Client: An aspartate sits beside an arginine and one helical turn from a glutamate, in the charged part of a site on a Lactobacillus GGDEF domain-containing protein. I have a 74-residue minibinder for that site.

Target: MEKSEFLSENDLLTGIRNRNYYQHEINNLLQAAQESVTYVFCDVNGLHETNNKFGHEAGDRMLIALASELAKSFGQDMSFRFGGDEFLAIALDERLDKVQAKSDQILSNLKKQCYHVSIGIKQAKADHLNVSDLLYQADKAMRKSKEEFYKKAESDRQAR

Starting design: MSELERLQLELRAMRARLLQMQKELLEQDAIVKAGGGRNPEDVAELDRMLDEYQAALQAREEKFAEFDEVAAAQ

The predicted pose of the binder on its target:
């Protein structure tokens, strides 16, 4: 039965956890936290453009690369693909500056492959945890980073 | 046809196979679940199919690396 659980719990393209696993297990996973929970919410920039210009194989590659970086830094069991181009990683009881450094390294590694990712990070204390709010705030931080990415891209084009 | 174009066609074919294998995996998983996980032949087939799928994912990763090497040389 282990392989049947794999299919219900893991994203077949990327091999990290899927949305179904997050929804069923998140409260159990977070019970291990003693001090803090940090959400790292990620979105792959330009997936649709990449698929249209270079084929779905190239888009798949962007998704696989991000998933691999998240699993390396945060662990397979704490890395999730929600669907499409949205990902989450969770760190328990880690200092925020260490989570930020992991995320900066992920961005650096992906940029070497010409992949651009927007990341939002939010930490909450374990004893005052509101999971829905934590997800919302990390998503909001990610979207702000994504807006800044596209503003810079437009500014760079106009400066030419 | 350039070597990059041949590799792109191979990657497209590999993607089509991987998508078909995903569909077959989900179908076999439904068979296992319909039997309540109690038919060992059905479970063993799912295990084999998932191992094969994971090997195919690895082969695609190797083909991506080959594509990158050729692209960097051109």
């Amino acid at each position: 039965m282990e392989k049947s659980e794999f299919l219900s719990e893991n994203d077949l393209l990327t091999g990290i956890r899927n949305r179904n696993y997050y929804q069923h297990e998140i409260n159990n996973l977070l019970q291990a936290a003693q001090e803090s929970v940090t959400y790292v919410f990620c979105d792959v920039n330009g997936l649709h453009e990449t698929n249209n210009k270079f084929g779905h194989e190239a888009g798949d590659r962007m998704l696989i690369a991000l998933a691999s970086e998240l699993a390396k830094s945060f662990g397979q069991d704490m890395s999730f693909r929600f669907g499409g181009d949205e990902f989450l990683a969770i760190a328990l009881d880690e200092r925020l500056d260490k989570v930020q450094a992991k995320s900066d390294q992920i961005l650096s590694n992906l940029k070497k492959q010409c992949y651009h990712v927007s990341i939002g990070i939010k930490q909450a204390k374990a004893d005052h945890l509101n999971v829905s709010d934590l997800l919302y705030q990390a998503d909001k931080a990610m979207r702000k980073s994504k807006e800044e990415f596209y503003k810079k891209a437009e500014s760079d084009r106009q400066a030419r | 046809m350039s070597e990059l174009e041949r590799l792109q066609l191979e990657l497209r074919a590999m993607r089509a196979r991987l998508l078909q294998m995903q569909k077959e995996l989900l179908e076999q998983d439904a068979i296992v679940k319909a039997g309540g996980g109690r038919n060992p032949e059905d479970v063993a087939e799912l295990d084999r199919m998932l191992d094969e799928y994971q090997a195919a994912l690895q082969a695609r990763e190797e083909k991506f690396a080959e594509f990158d090497e050729v692209a960097a040389a051109q």

Consultant: That aspartate is the target's D60, alongside R61 and E57. Binder helices 1 and 2 also reach the target's L12 loop and its N-terminal helix, around K3, F6 and L7. All structures and effects on binding here are computed predictions, not laboratory measurements.

Client: What about E to F at position 61? On binder helix 2, E61 only grazes the target's I64.

Consultant: The candidate ranks worse than the start. F61 settles against I64, but binder Q8 and L46 lose contacts with target E57 and L7, which may outweigh the gain.

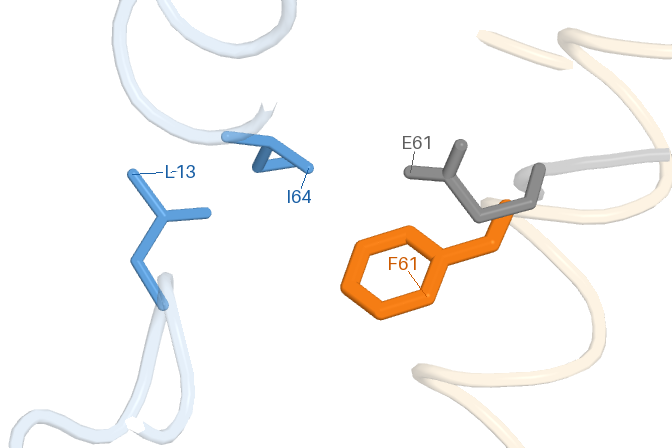
E to F at position 61 near target L13 and I64, with the old side chain gray, the new one orange and target residues blue. In every panel, a dashed line is a polar contact in that particular model; the text goes by what most predictions agree on, which may be fewer bonds.

Client: And F to M at position 64, where the helix 2 ring rests on target R61?

Consultant: Predicted affinity decreases sharply. No reliable binding arrangement emerges, suggesting that a flexible chain replaces the flat ring poorly.

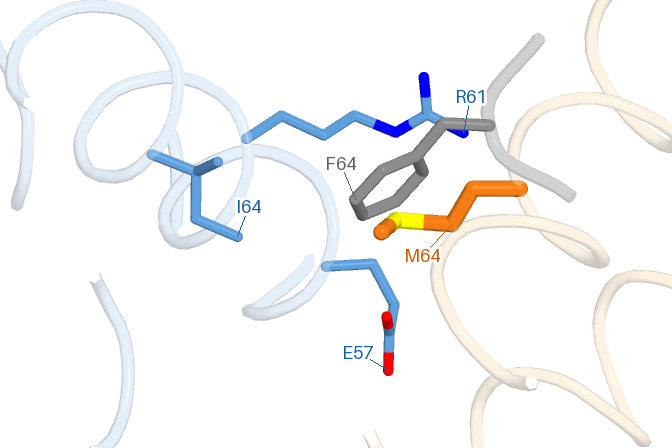
F to M at position 64, with target E57, R61 and I64.

Client: On helix 1, Q22 lies against target L12. What does Q to E at position 22 do?

Consultant: It underperforms in silico, and the binder's placement becomes uncertain. A negative charge is probably unwelcome beside that leucine.

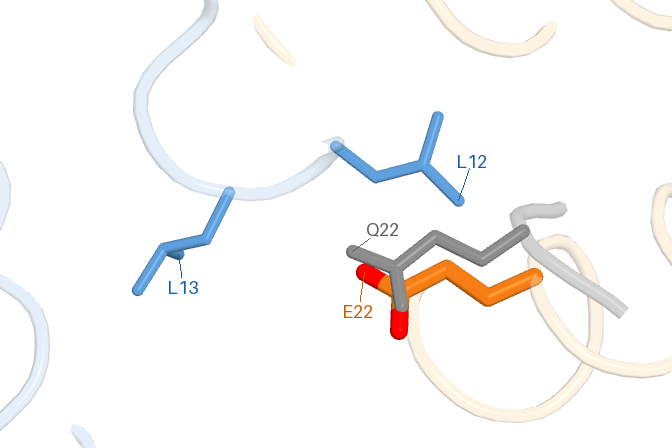
Q to E at position 22, with target L12 and L13.

Client: Suppose the ring on target R61 gains a hydroxyl: F to Y at position 64?

Consultant: That is predicted to weaken binding. Y64 still meets R61 and hydrogen bonds to the target's E57 backbone, while binder R12 gains a salt bridge to E57. However, binder D29 loses its hydrogen bond to target S4, and burying the hydroxyl may carry a cost.

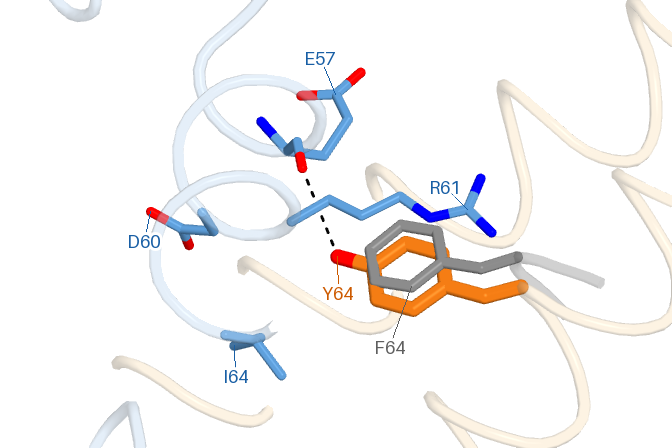
F to Y at position 64, with target E57, D60, R61 and I64.

Client: Binder R60, on helix 2, forms a salt bridge with target D60. How does R to V at position 60 fare?

Consultant: It ranks far worse, with no dependable complex. Valine is presumably too short and nonpolar to engage the aspartate.

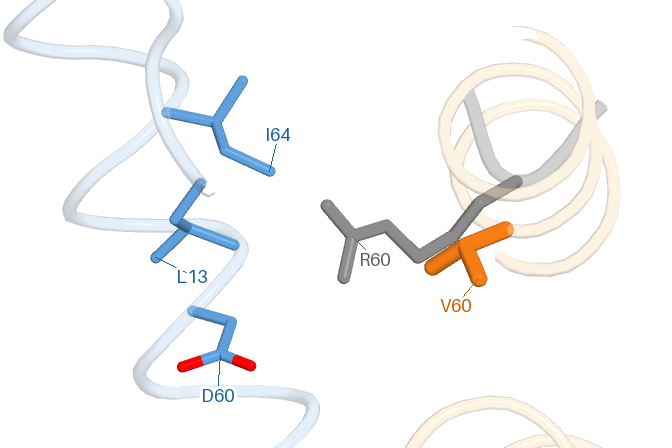
R to V at position 60, with target L13, D60 and I64.

Client: What of Y to D at position 53? This helix 2 tyrosine leans on target L12 and hydrogen bonds to its backbone.

Consultant: The candidate underperforms badly in silico and cannot be placed with confidence. Aspartate likely supplies neither the ring's surface nor its hydrogen bond donor.

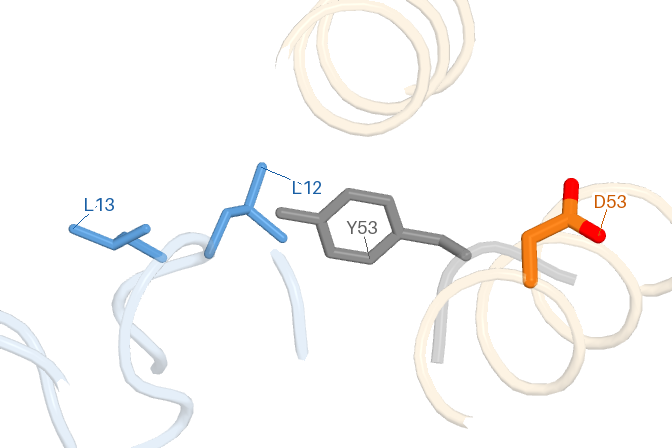
Y to D at position 53, overlaid on the earlier design's pose, with target L12 and L13.

Client: K33 on helix 1 just brushes target S4 and S8. And K to P at position 33?

Consultant: Predicted affinity decreases greatly, and the docking is unresolved. So light a contact hardly explains this; proline may instead distort the helix.

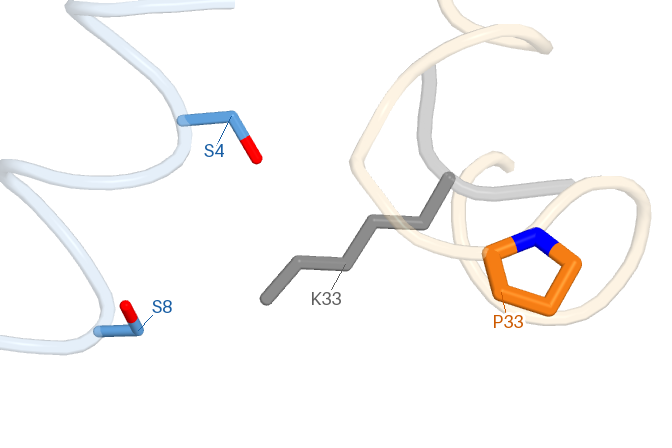
K to P at position 33, overlaid on the earlier design's pose, with target S4 and S8.

Client: How about L to S at position 46, where helix 2 meets target K3, S4 and L7?

Consultant: It ranks about the same and is not kept. S46 only skims S4, and the hydrogen bonds from binder Q8 and D29 disappear. The contacts don't explain why this is tolerated.

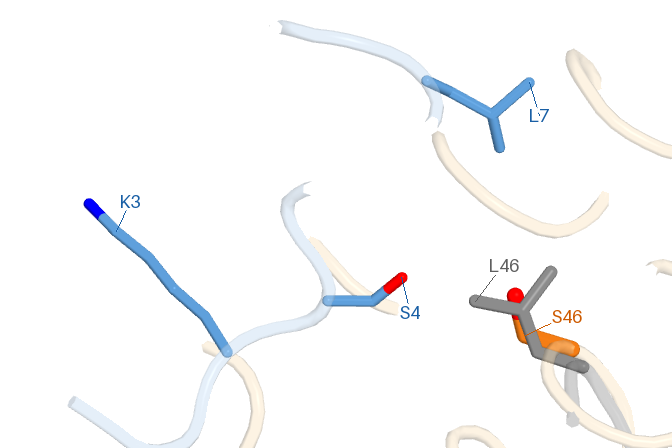
L to S at position 46, with target K3, S4 and L7.

Client: R15 on helix 1 lies along target H56, E57 and D60, pairing with D60's charge. What about R to K at position 15?

Consultant: The mutation is predicted to weaken binding severely, leaving no trustworthy pose. Charge alone seems insufficient; arginine's broad, flat tip probably matters.

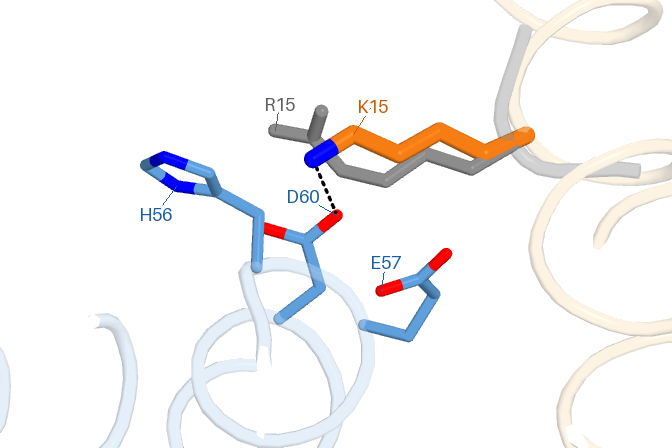
R to K at position 15, with target H56, E57 and D60.

Client: And Q to L at position 8, where helix 1 hydrogen bonds to target E57?

Consultant: It ranks worse. L8 finds no stable contact, and binder D29 loses its bond to target S4. Leucine plausibly suits the acidic neighbor less well.

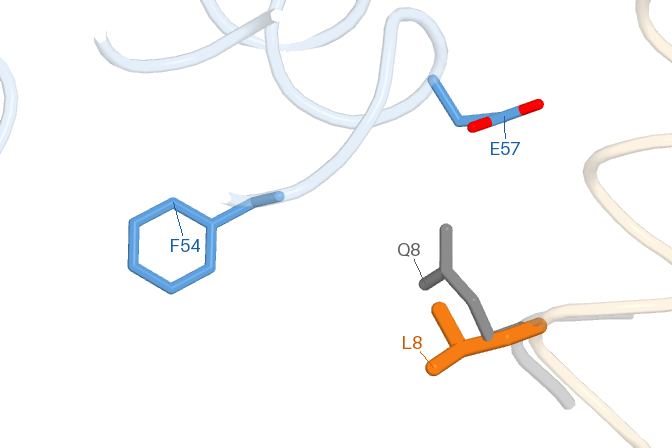
Q to L at position 8, with target F54 and E57.

Client: Q54 on helix 2 scarcely reaches target F6. What follows from Q to N at position 54?

Consultant: Predicted affinity decreases. The shorter N54 has no lasting contact, and binder Q8 and L46 lose contacts with target E57 and L7, perhaps through a small shift in seating.

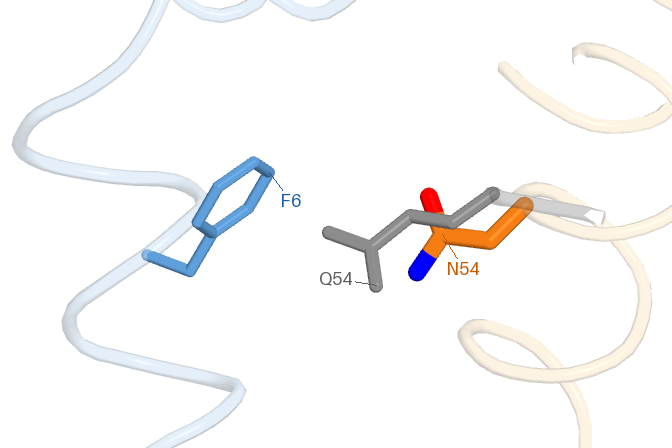
Q to N at position 54, with target F6.

Client: What if leucine replaces the ring against target R61, with F to L at position 64?

Consultant: That ranks far worse, without a convincing bound structure. Hydrophobicity alone apparently cannot replace an aromatic face against arginine.

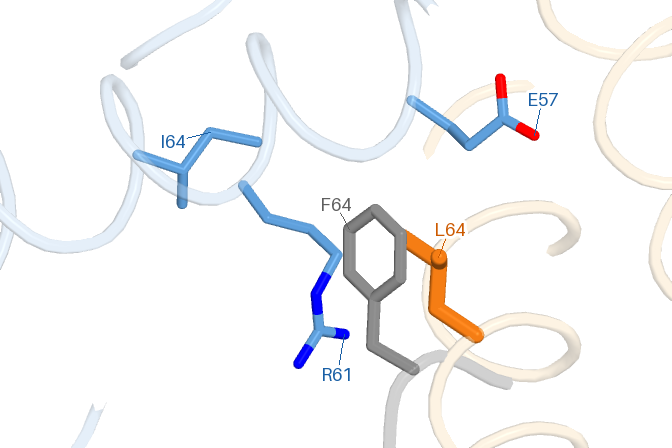
F to L at position 64, with target E57, R61 and I64.

Client: And V to L at position 43, where helix 2 grazes target M1?

Consultant: Predicted affinity is essentially unchanged. L43 makes no persistent contact, so the position looks peripheral. The start remains the best design so far.

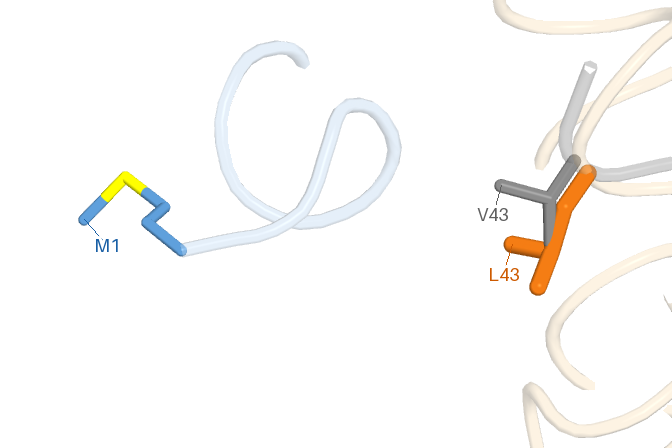
V to L at position 43, with target M1.

Client: L50 on helix 2 sits against target K3 and F6. How does L to F at position 50 do?

Consultant: It outperforms the start in silico and becomes the best design so far. F50 keeps those partners and adds target L7, probably filling the hydrophobic patch more fully. Binder K33 gains a hydrogen bond to target S8, and binder D47 trades packing for a salt bridge with K3.

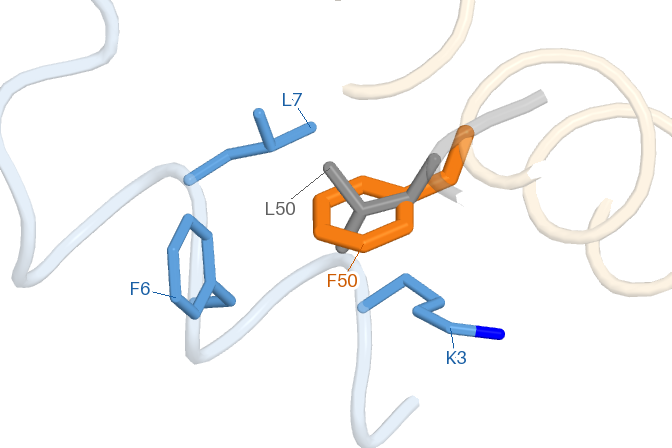
L to F at position 50, with target K3, F6 and L7.

Client: With F50 in place, what about F to M at position 64, again replacing the ring on target R61?

Consultant: It ranks far worse than the best design so far. M64 does contact R61, and binder R60 regains its salt bridge to target D60, but binder Y53 loses its bond to the target's L12 backbone. The missing ring again seems the likeliest cause.

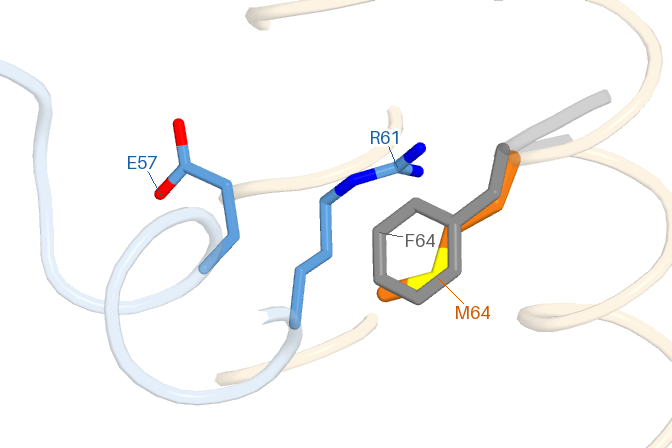
F to M at position 64, with target E57 and R61.

Client: In the F50 design, binder R60 only brushes target L13 and I64. What does R to Y at position 60 do?

Consultant: It is predicted to strengthen binding, so Y60 is carried forward with F50. The tyrosine rests on target E57 and D60 and hydrogen bonds to D60, while binder E61 now meets target I64. Unlike valine, it offers reach and a polar tip, which may explain the gain.

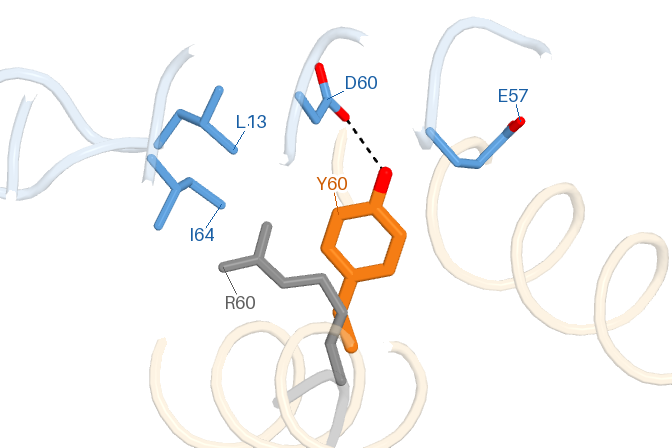
R to Y at position 60, with target L13, E57, D60 and I64.

Client: D68 on helix 2 forms a salt bridge with target R61. And D to P at position 68?

Consultant: The candidate underperforms the best design so far in silico. P68 hardly reaches R61, and binder Q8 loses its bond to target E57. Binder F64, the F67 backbone and V70 gain contacts with target I64, R61 and F54 respectively, but the lost charge pair and possible helix strain seem to cost more.

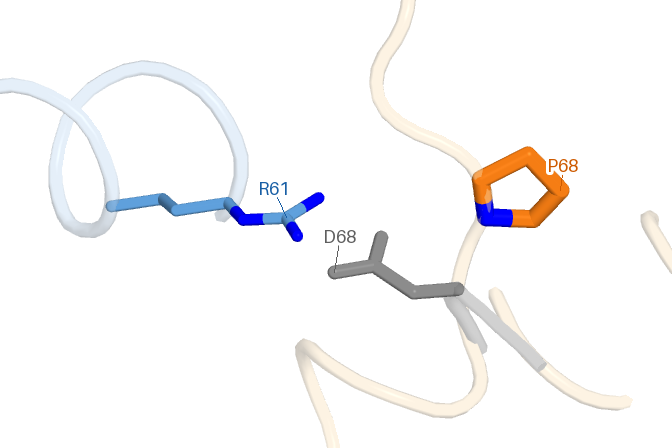
D to P at position 68, with target R61.

Client: Which design is best overall?

Consultant: The one combining L to F at position 50 with R to Y at position 60. It ranks far better than the start, with a confidently predicted interface.

Final design: MSELERLQLELRAMRARLLQMQKELLEQDAIVKAGGGRNPEDVAELDRMFDEYQAALQAYEEKFAEFDEVAAAQ

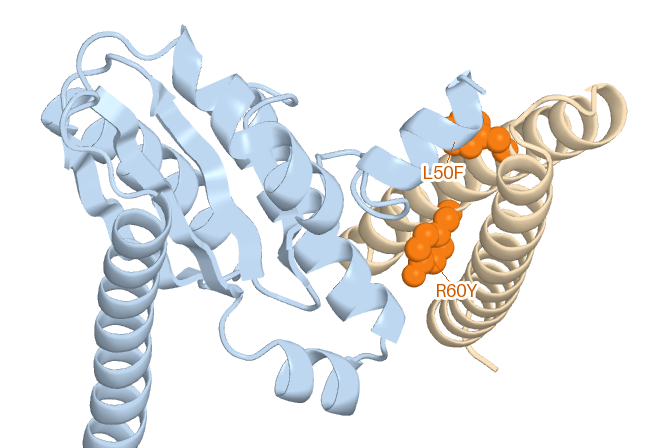
The final complex, with the target pale blue, the binder pale orange and the side chains changed from the start, F50 and Y60, as orange spheres.

Client: So what does this target want from a binder?

Consultant: The predictions favor aromatic side chains along binder helix 2: F50 against target K3, F6 and L7, Y53 on the L12 loop, Y60 at E57 and D60, and F64 against R61. They also favor keeping binder R15 paired with target D60 and binder D68 with target R61, plus glutamines at binder positions 8, 22 and 54. Positions 43 and 46 each tolerate the one mutation tried.

They disfavor proline at 33 or 68, acidic residues facing target L12, lysine at 15, valine at 60 and phenylalanine at 61. At 64, even tyrosine falls short of phenylalanine, and methionine or leucine is predicted to cost far more.